Biochemist: One arginine stands out on this target, a MYND-type domain-containing protein from Dikarya: it sits where a hydrophobic patch meets other basic side chains. We start from a two-helix minibinder of 66 residues.

The target sequence is MTACASCAKEDVTLRCSACKHVSYCNAECQKKDWKSHKPICQLAQGKMPKFKETFVGADGHELLPDPDEWWKGLSETDSFIRLIDAYRLRVEDEYMFEGEAGGLYGGENPPVADFRRFLRLAEDRDAVPPWWNAQKRKECIQFSLTDKWANISYAVEKSDIREHYGNPFMPMNLREIGRKVHGYMPGEF

The starting binder is MSIEQYKIFISLLEEKKRSLQREISDMESRGDYSFRLELKQDQLMYVNFLLRESRRRKREAERAAQ

Predicted structure:
Amino acid sequence: MTACASCAKEDVTLRCSACKHVSYCNAECQKKDWKSHKPICQLAQGKMPKFKETFVGADGHELLPDPDEWWKGLSETDSFIRLIDAYRLRVEDEYMFEGEAGGLYGGENPPVADFRRFLRLAEDRDAVPPWWNAQKRKECIQFSLTDKWANISYAVEKSDIREHYGNPFMPMNLREIGRKVHGYMPGEF
Amino acid sequence: MSIEQYKIFISLLEEKKRSLQREISDMESRGDYSFRLELKQDQLMYVNFLLRESRRRKREAERAAQ
């Protein structure tokens, strides 16, 4: 006997065609259940599930923000730090995994021109906050030269990022920002 | 999610965990330490987190149903 996943009515026959783990009375019940069913359905199809529930870390920020809106809920300063750290981790990943000596490894000290290129790419790809403009780019660059943590002259490792943010997923979050900025992950082209 | 949905989700996550562990082991055995392996390790960490949270939430739902 198969019960509708939405209303519990027995002997229903409409099954999710993508994953076949749930059954419904009709399309209306199926649509109503979709928010809860979606991560199950994605995982059953071999995809990594996108869990829409908000998980909040000790600092009050989302553990796993939407990469397309990574800046939501962040202050201006925290947004600058995220962009700087996304840049720094990308430079480190390219160096460590692809042998590319960019940024601080490329002879520019501090690597201002390289970081400016990153920010301009971010602007071109709509990977910056909606309040962002040329003045904010200048302020972000200035911040990146003087901040104790988010400084483009210093390398950063995955473990440093996890410790600093108190969030084990922050390297993943920053890499997704870098993917949006560049259009690919390290080594894909 | 209902208790039954959590049961299904947890089972599928356990399968994904085993699959990722096999993929990581296979890549390591052939000396493939590329960024692709780094991403697989990140996915495994995420799956382990989802397992922990899903098991906790399933227990909470079971208690609420008593």
């Amino acid at each position: 006997m198969t019960a509708c996943a939405s209303c519990a009515k027995e002997d229903v026959t409409l099954r999710c065609s993508a994953c076949k783990h749930v059954s419904y009375c009709n399309a209306e019940c199926q649509k109503k259940d979709w928010k809860s069913h979606k991560p199950i359905c994605q995982l059953a199809q071999g995809k990594m599930p996108k869990f829409k529930e908000t998980f909040v870390g000790a600092d009050g920020h989302e553990l796993l923000p939407d990469p397309d809106e990574w800046w939501k809920g962040l202050s201006e300063t925290d947004s600058f730090i995220r962009l700087i750290d996304a840049y720094r981790l990308r430079v480190e990943d390219e160096y460590m995994f692809e042998g590319e000596a960019g940024g601080l490894y490329g002879g520019e000290n501090p690597p201002v021109a390289d970081f400016r290129r990153f920010l301009r790419l971010a602007e071109d790809r709509d990977a910056v906050p909606p309040w962002w403009n040329a003045q904010k780019r200048k302020e972000c660059i200035q911040f990146s030269l003087t901040d104790k943590w988010a400084n483009i002259s210093y390398a950063v490792e995955k473990s440093d990022i996890r410790e600093h943010y108190g969030n084990p997923f922050m390297p993943m979050n920053l890499r997704e920002i870098g993917r949006k900025v560049h259009g690919y992950m390290p080594g894909e082209f | 999610m209902s208790i039954e949905q959590y049961k299904i989700f947890i089972s599928l996550l356990e399968e994904k965990k085993r699959s990722l562990q096999r993929e990581i082991s296979d890549m390591e055995s052939r000396g493939d330490y590329s960024f692709r392996l780094e991403l697989k390790q990140d996915q495994l960490m995420y799956v382990n987190f989802l397992l922990r949270e899903s098991r906790r939430r399933k227990r909470e739902a079971e208690r609420a149903a008593q």

Structural biologist: That arginine is the target's R175, which faces the binder's second helix. Every structure and outcome here is computed, and none has been tested by experiment.

Biochemist: Rate the binder mutations Q5->N and F49->V for their effect on binding.

Structural biologist: Harmful, the prediction says. In the first helix, N5 loses the hydrogen bond Q5 makes to the target's D33. In the second, V49 keeps the target's F55 and F169 but misses L63 and L64. Both side chains are shorter, so lost reach may explain it.

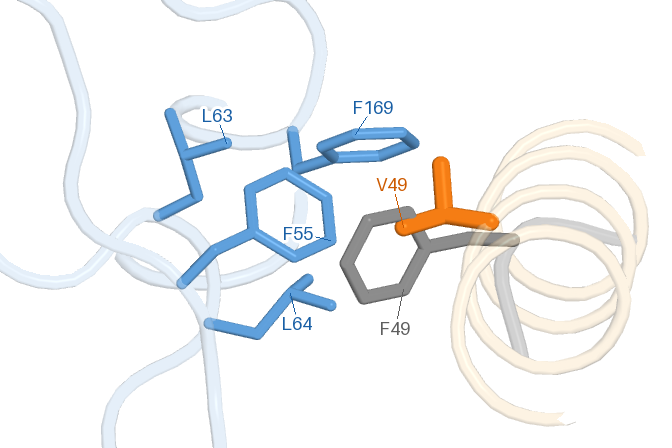
F49->V beside the target's F55, L63, L64 and F169, with the old side chain gray, the new one orange and target residues blue. Each close-up shows one of several predicted models, with close polar atoms joined by dashes; only those that persist from model to model count as bonds in the text.

Biochemist: Assess whether F35->R with Y46->D damages binding.

Structural biologist: It does; predicted binding suffers badly. Originally F35 rests against the target's D93, F97, R175, M185 and P186, while Y46 contacts M48, L64 and F169 and hydrogen-bonds to the P49 backbone. The variant cannot be placed reliably. Putting charges into largely hydrophobic surroundings is a plausible cause.

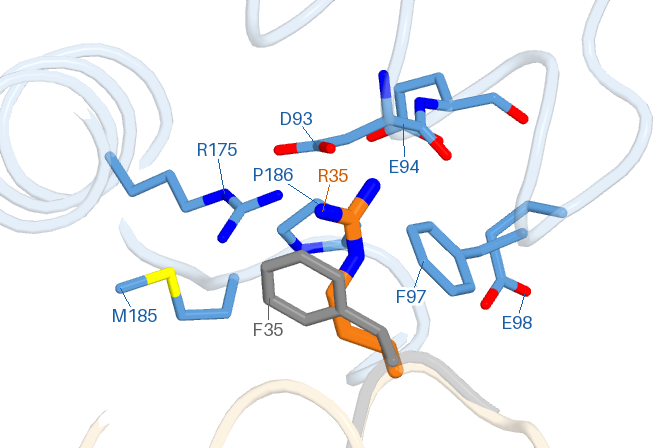
F35->R laid onto the earlier design's pose, near the target's D93, F97, R175, M185 and P186.

Biochemist: Would L12->Y, L39->I and M45->H make a stronger or a weaker candidate?

Structural biologist: Far weaker, by prediction. Beforehand, L12 lies against the target's H21, L43 and A44, L39 against M185, and M45 against P168 and F169. The candidate's position is too uncertain to read new contacts, so I can't single out a mutation.

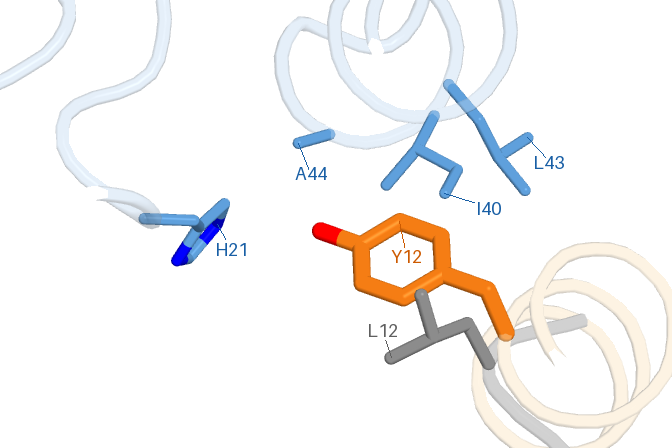
L12->Y with the target's H21, I40, L43 and A44.

Biochemist: How do you rate F9->Y, K16->I and E53->K?

Structural biologist: Harmful, most likely. Y9 keeps the target's P39, I40, L43 and F51 but loses P49. I16 only grazes L43, which K16 leans on. K53 still meets the target's F55, although the binder's R57 leaves it, perhaps repelled by the new positive charge nearby. The starting binder remains the working design.

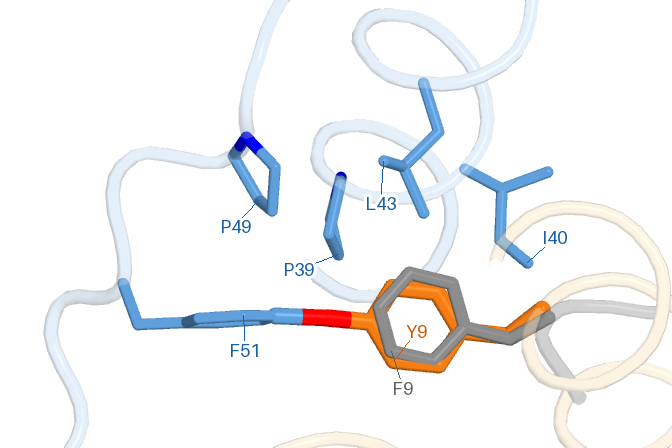
F9->Y among the target's P39, I40, L43, P49 and F51.

Biochemist: Do L37->N and L39->Q damage binding?

Structural biologist: They don't; predicted binding improves. Position 37 has no lasting contact with the target as either residue, and Q39 touches the target's M185 just as L39 does. The contacts don't explain the gain. Both mutations enter the working design.

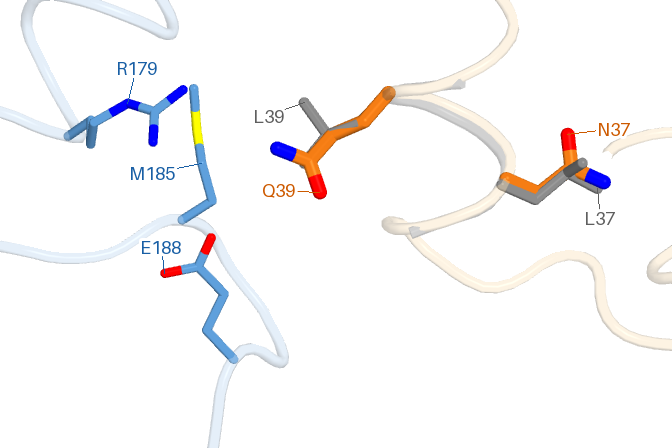
L39->Q and L37->N, with the target's R179, M185 and E188.

Biochemist: Is a candidate with F9->V, S34->L and F35->W stronger or weaker?

Structural biologist: Weaker, as modelled. W35 gives up the target's D93 but adds G187 and a hydrogen bond to the P186 backbone. L34, like the loop serine it replaces, only brushes the target. V9 retains just I40 from the hydrophobic patch under F9, and the binder's M1 and Q5 lose contacts too. I suspect the first helix loosens without a ring there.

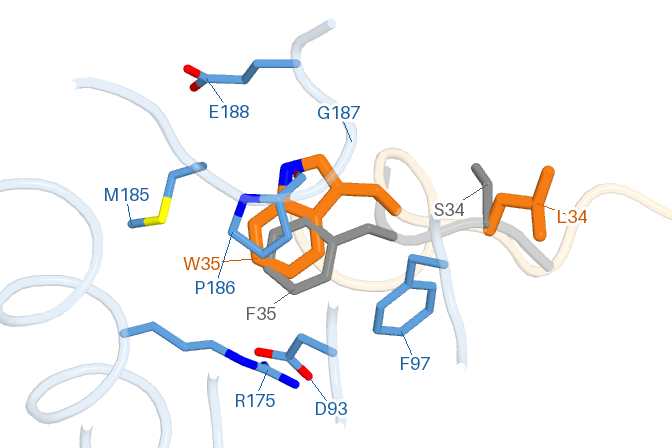
F35->W and S34->L near the target's D93, F97, R175, M185, P186 and G187.

Biochemist: Rate E38->D.

Structural biologist: Beneficial, the prediction says. D38 keeps the glutamate's salt bridges to the target's K158 and R175 and its contact with F97. The binder's D42, already paired with R175, now also bridges to K158 and R162, while Q39 leaves M185 and F49 leaves L64. The shorter acid probably lets both carboxylates share this basic cluster. D38 joins the working design.

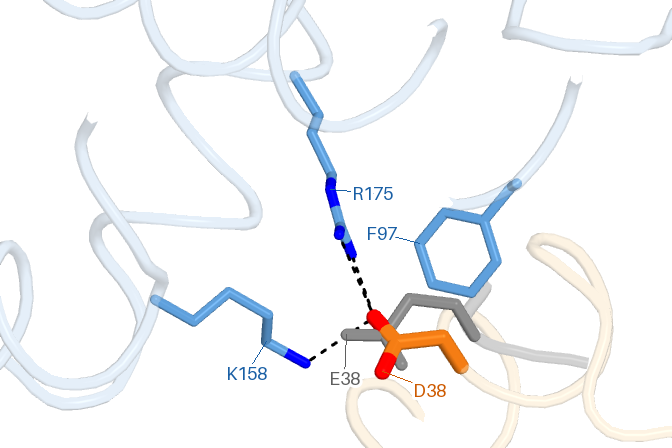
E38->D with the target's F97, K158 and R175.

Biochemist: Assess whether D42->Q with M45->I damages binding.

Structural biologist: It does, and the predicted loss is large. Neutral Q42 merely skims the target's K158, R162 and R175, where D42 forms salt bridges. I45 keeps F169 but loses P168. The missing charge seems the likelier cause, though the two mutations aren't separated.

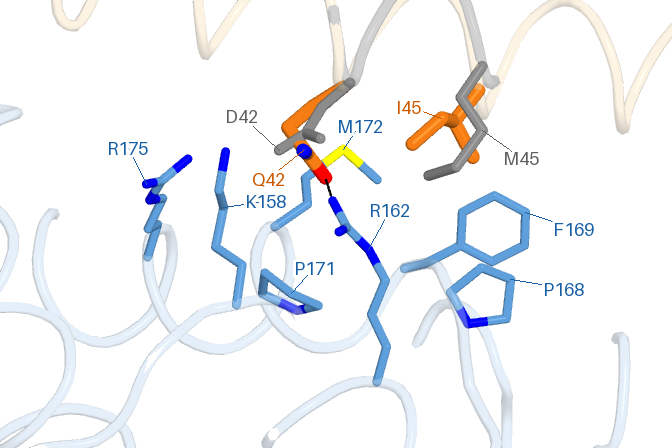
D42->Q and M45->I near the target's K158, R162, P168, F169, M172 and R175.

Biochemist: Would M45->Y with E53->V be stronger or weaker?

Structural biologist: Weaker, the model suggests. Y45 meets the target's P168 and F169 as methionine does, and V53 still meets F55. Farther off, the binder's L12 loses the target's H21. That hints at a shifted fit, but gives no clear explanation.

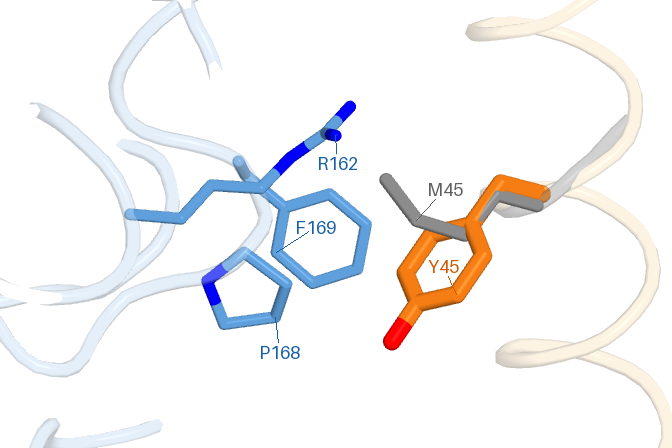
M45->Y beside the target's R162, P168 and F169.

Biochemist: What is your rating of I8->L, F35->H and E53->N?

Structural biologist: Harmful, most likely. H35 keeps the phenylalanine's neighbors and adds hydrogen bonds to the target's D93 and R175. L8 adds I40 to its H21 contact, N53 stays on F55, and the binder's L12 again loses H21. New hydrogen bonds may not repay the cost of taking a polar ring out of water.

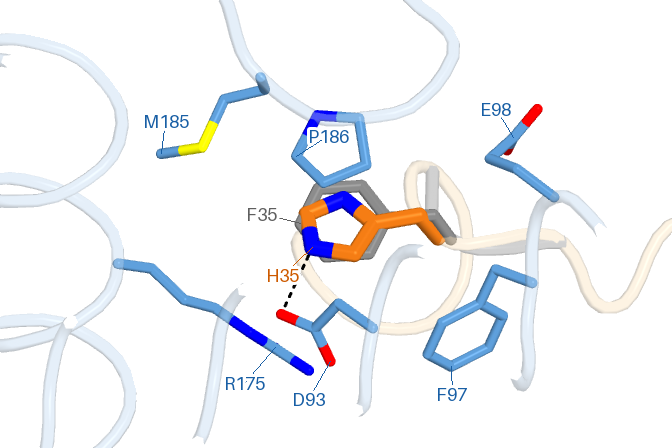
F35->H among the target's D93, F97, R175, M185 and P186.

Biochemist: Do Q5->L and I8->E damage binding?

Structural biologist: They don't; predicted binding is stable. L5 stays on the target's I40 without the hydrogen bond to D33, and E8 trades H21 for I40. This end of the first helix looks tolerant, and that bond dispensable. The working design is unchanged.

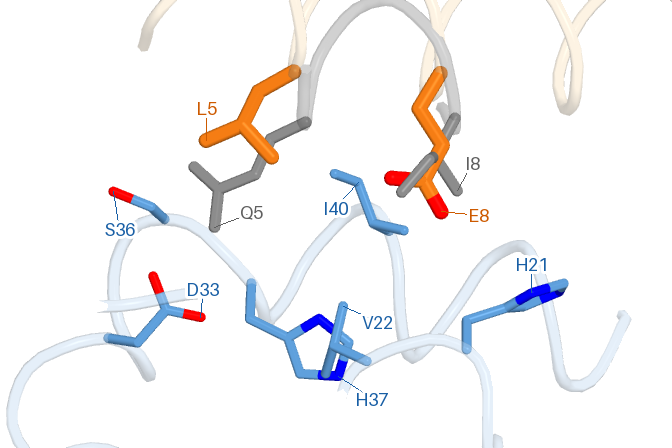
Q5->L and I8->E near the target's H21, D33 and I40.

Biochemist: Would L13->V with D42->S give a stronger or a weaker candidate?

Structural biologist: Weaker, by prediction. V13 preserves the leucine's contact with the target's L43. S42, short and uncharged, loses all the aspartate's salt bridges and hardly reaches M172 or R175. That again points to the charge at 42.

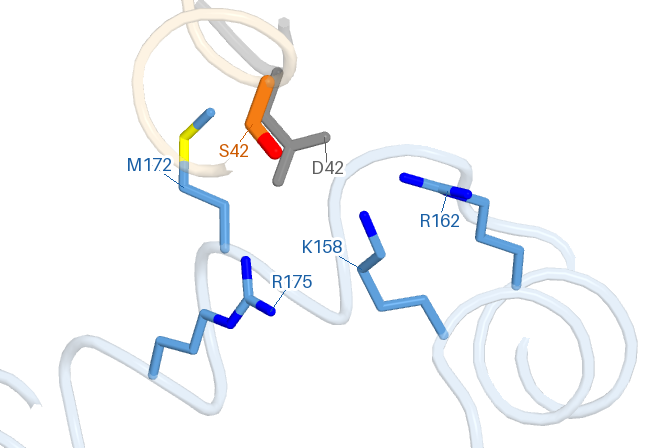
D42->S facing the target's K158, R162, M172 and R175.

Biochemist: Rate E53->Q.

Structural biologist: Neutral, most likely. Glutamine lies against the target's F55 just as glutamate does, so the contact apparently needs no negative charge. The working design keeps E53.

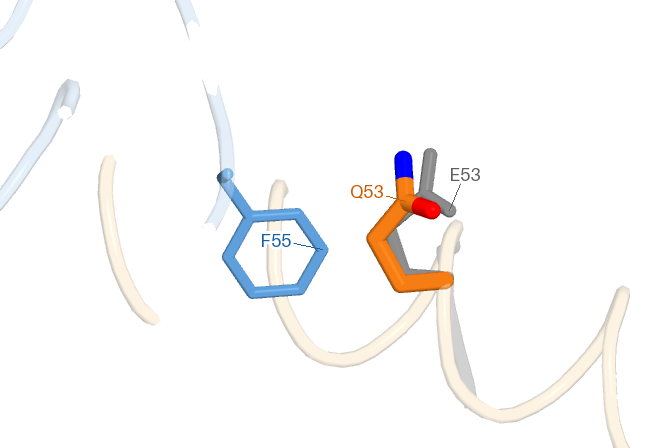
E53->Q against the target's F55.

Biochemist: Assess whether M1->S, F9->Y and Q43->M damage binding.

Structural biologist: They don't; predicted binding improves. S1 gives up the methionine's contacts with the target's P39 and I40. Y9 leaves P49 but now hydrogen-bonds to the K50 backbone. M43 settles against M48 and P49, where glutamine only grazes M48, and the binder's Y46 gains side-chain contact with P49. A better-covered hydrophobic loop may be the reason. Y9 also appears in an earlier, weaker candidate, without that hydrogen bond, so its value may depend on context. All three enter the working design.

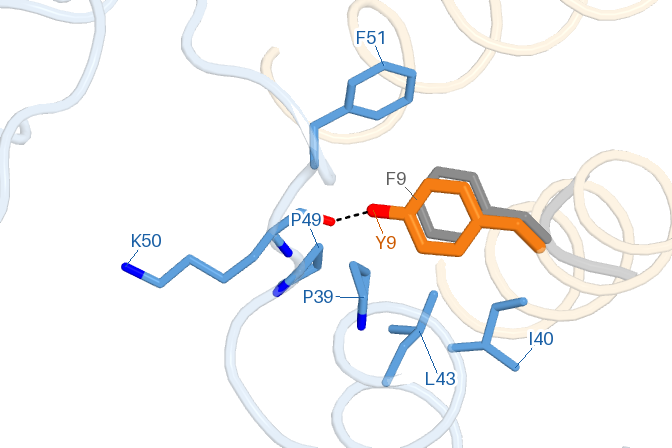
F9->Y with the target's P39, I40, L43, P49, K50 and F51.

Biochemist: Is Y9->W with L12->F and F35->V stronger or weaker?

Structural biologist: Much weaker, as modelled. W9 loses the target's L43 and the hydrogen bond to K50. F12 keeps the leucine's partners. V35 holds D93, F97 and P186 but falls short of R175 and M185. Poorer fits at both 9 and 35 could contribute.

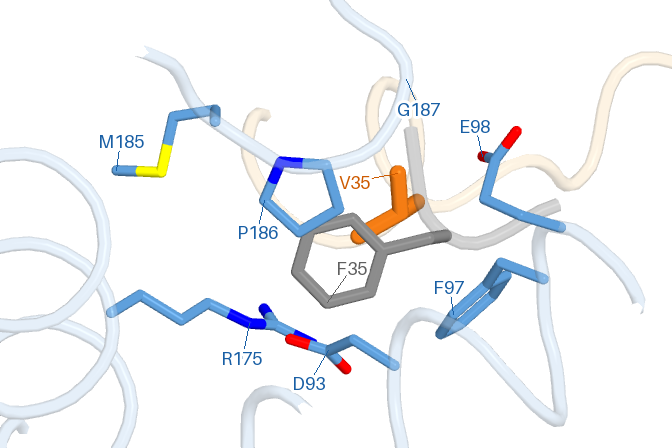
F35->V near the target's D93, F97, R175, M185 and P186.

Biochemist: Rate D42->Y, L50->I and E53->I.

Structural biologist: Very harmful, the prediction says. Y42 touches the target's K158, P171 and M172 and hydrogen-bonds to R162, but the aspartate's salt bridges are gone. I50 keeps P49 and F51, and I53 adds F51 to F55. Elsewhere, the binder's Y9 loses its hydrogen bond and Y46 loses F169. Bulk seems a poor substitute for charge at 42.

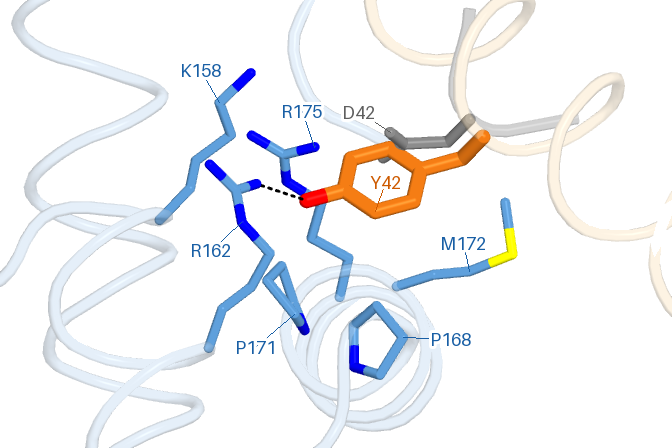
D42->Y among the target's K158, R162, P171, M172 and R175.

Biochemist: Does F35->P damage binding?

Structural biologist: It does; predicted binding suffers severely. Like valine, proline keeps the target's D93, F97 and P186 but misses R175 and M185. The binder's D42 also loses its salt bridge to R175, and Y9 its bond to K50. This mutation comes alone, so position 35 matters in itself. Probably the ring is needed to span the patch, and proline may also disturb the helix.

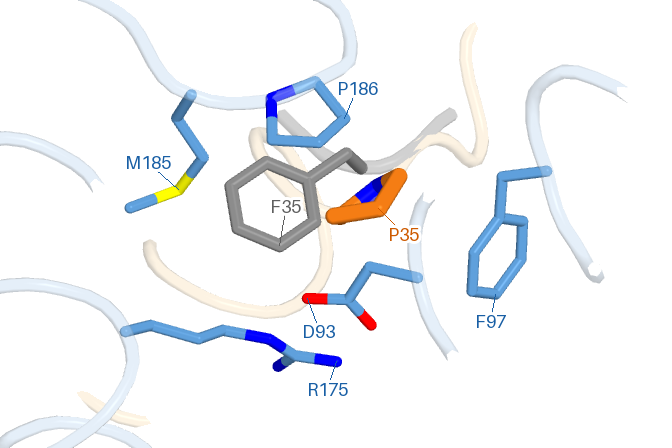
F35->P with the target's D93, F97, R175, M185 and P186.

Biochemist: Which design comes out best overall?

Structural biologist: The working design carrying M1->S, F9->Y, L37->N, E38->D, L39->Q and Q43->M. It is predicted to bind far better than the start, with a confidently modelled interface.

Its sequence is SSIEQYKIYISLLEEKKRSLQREISDMESRGDYSFRNDQKQDMLMYVNFLLRESRRRKREAERAAQ

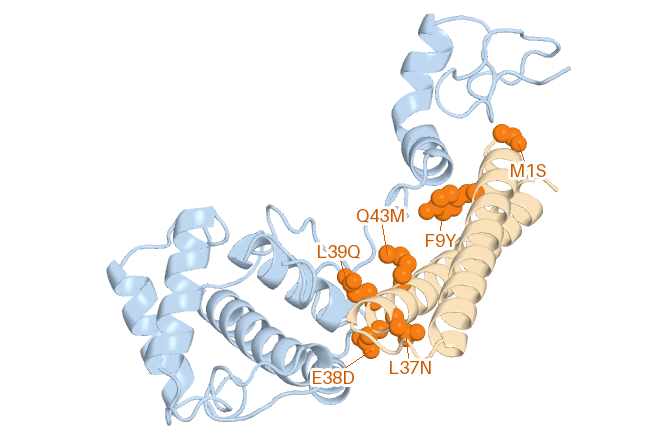
The whole final complex, with the target pale blue, the binder pale orange and side chains that differ from the start as orange spheres.

Biochemist: So what does this target want from a binder?

Structural biologist: The predictions favor phenylalanine at binder position 35, spanning the target's F97, R175, M185 and P186, followed by aspartates at 38 and 42 facing K158, R162 and R175. Further along, they favor hydrophobic side chains, M43, M45, Y46, F49 and L50, covering the target's M48 to L64 loop and P168 and F169. On the first helix, they favor phenylalanine or tyrosine at 9 and leucine at 12, against the target's I40 and L43. Most of these preferences are inferred from combined mutations.

Binder positions 5 and 8 look tolerant, 53 accepts glutamine, and 37 and 39 can be polar. The predictions argue against shrinking the rings at 9, 35 or 49, putting charges at 35 and 46, or removing the negative charge at 42, even in exchange for a new hydrogen bond.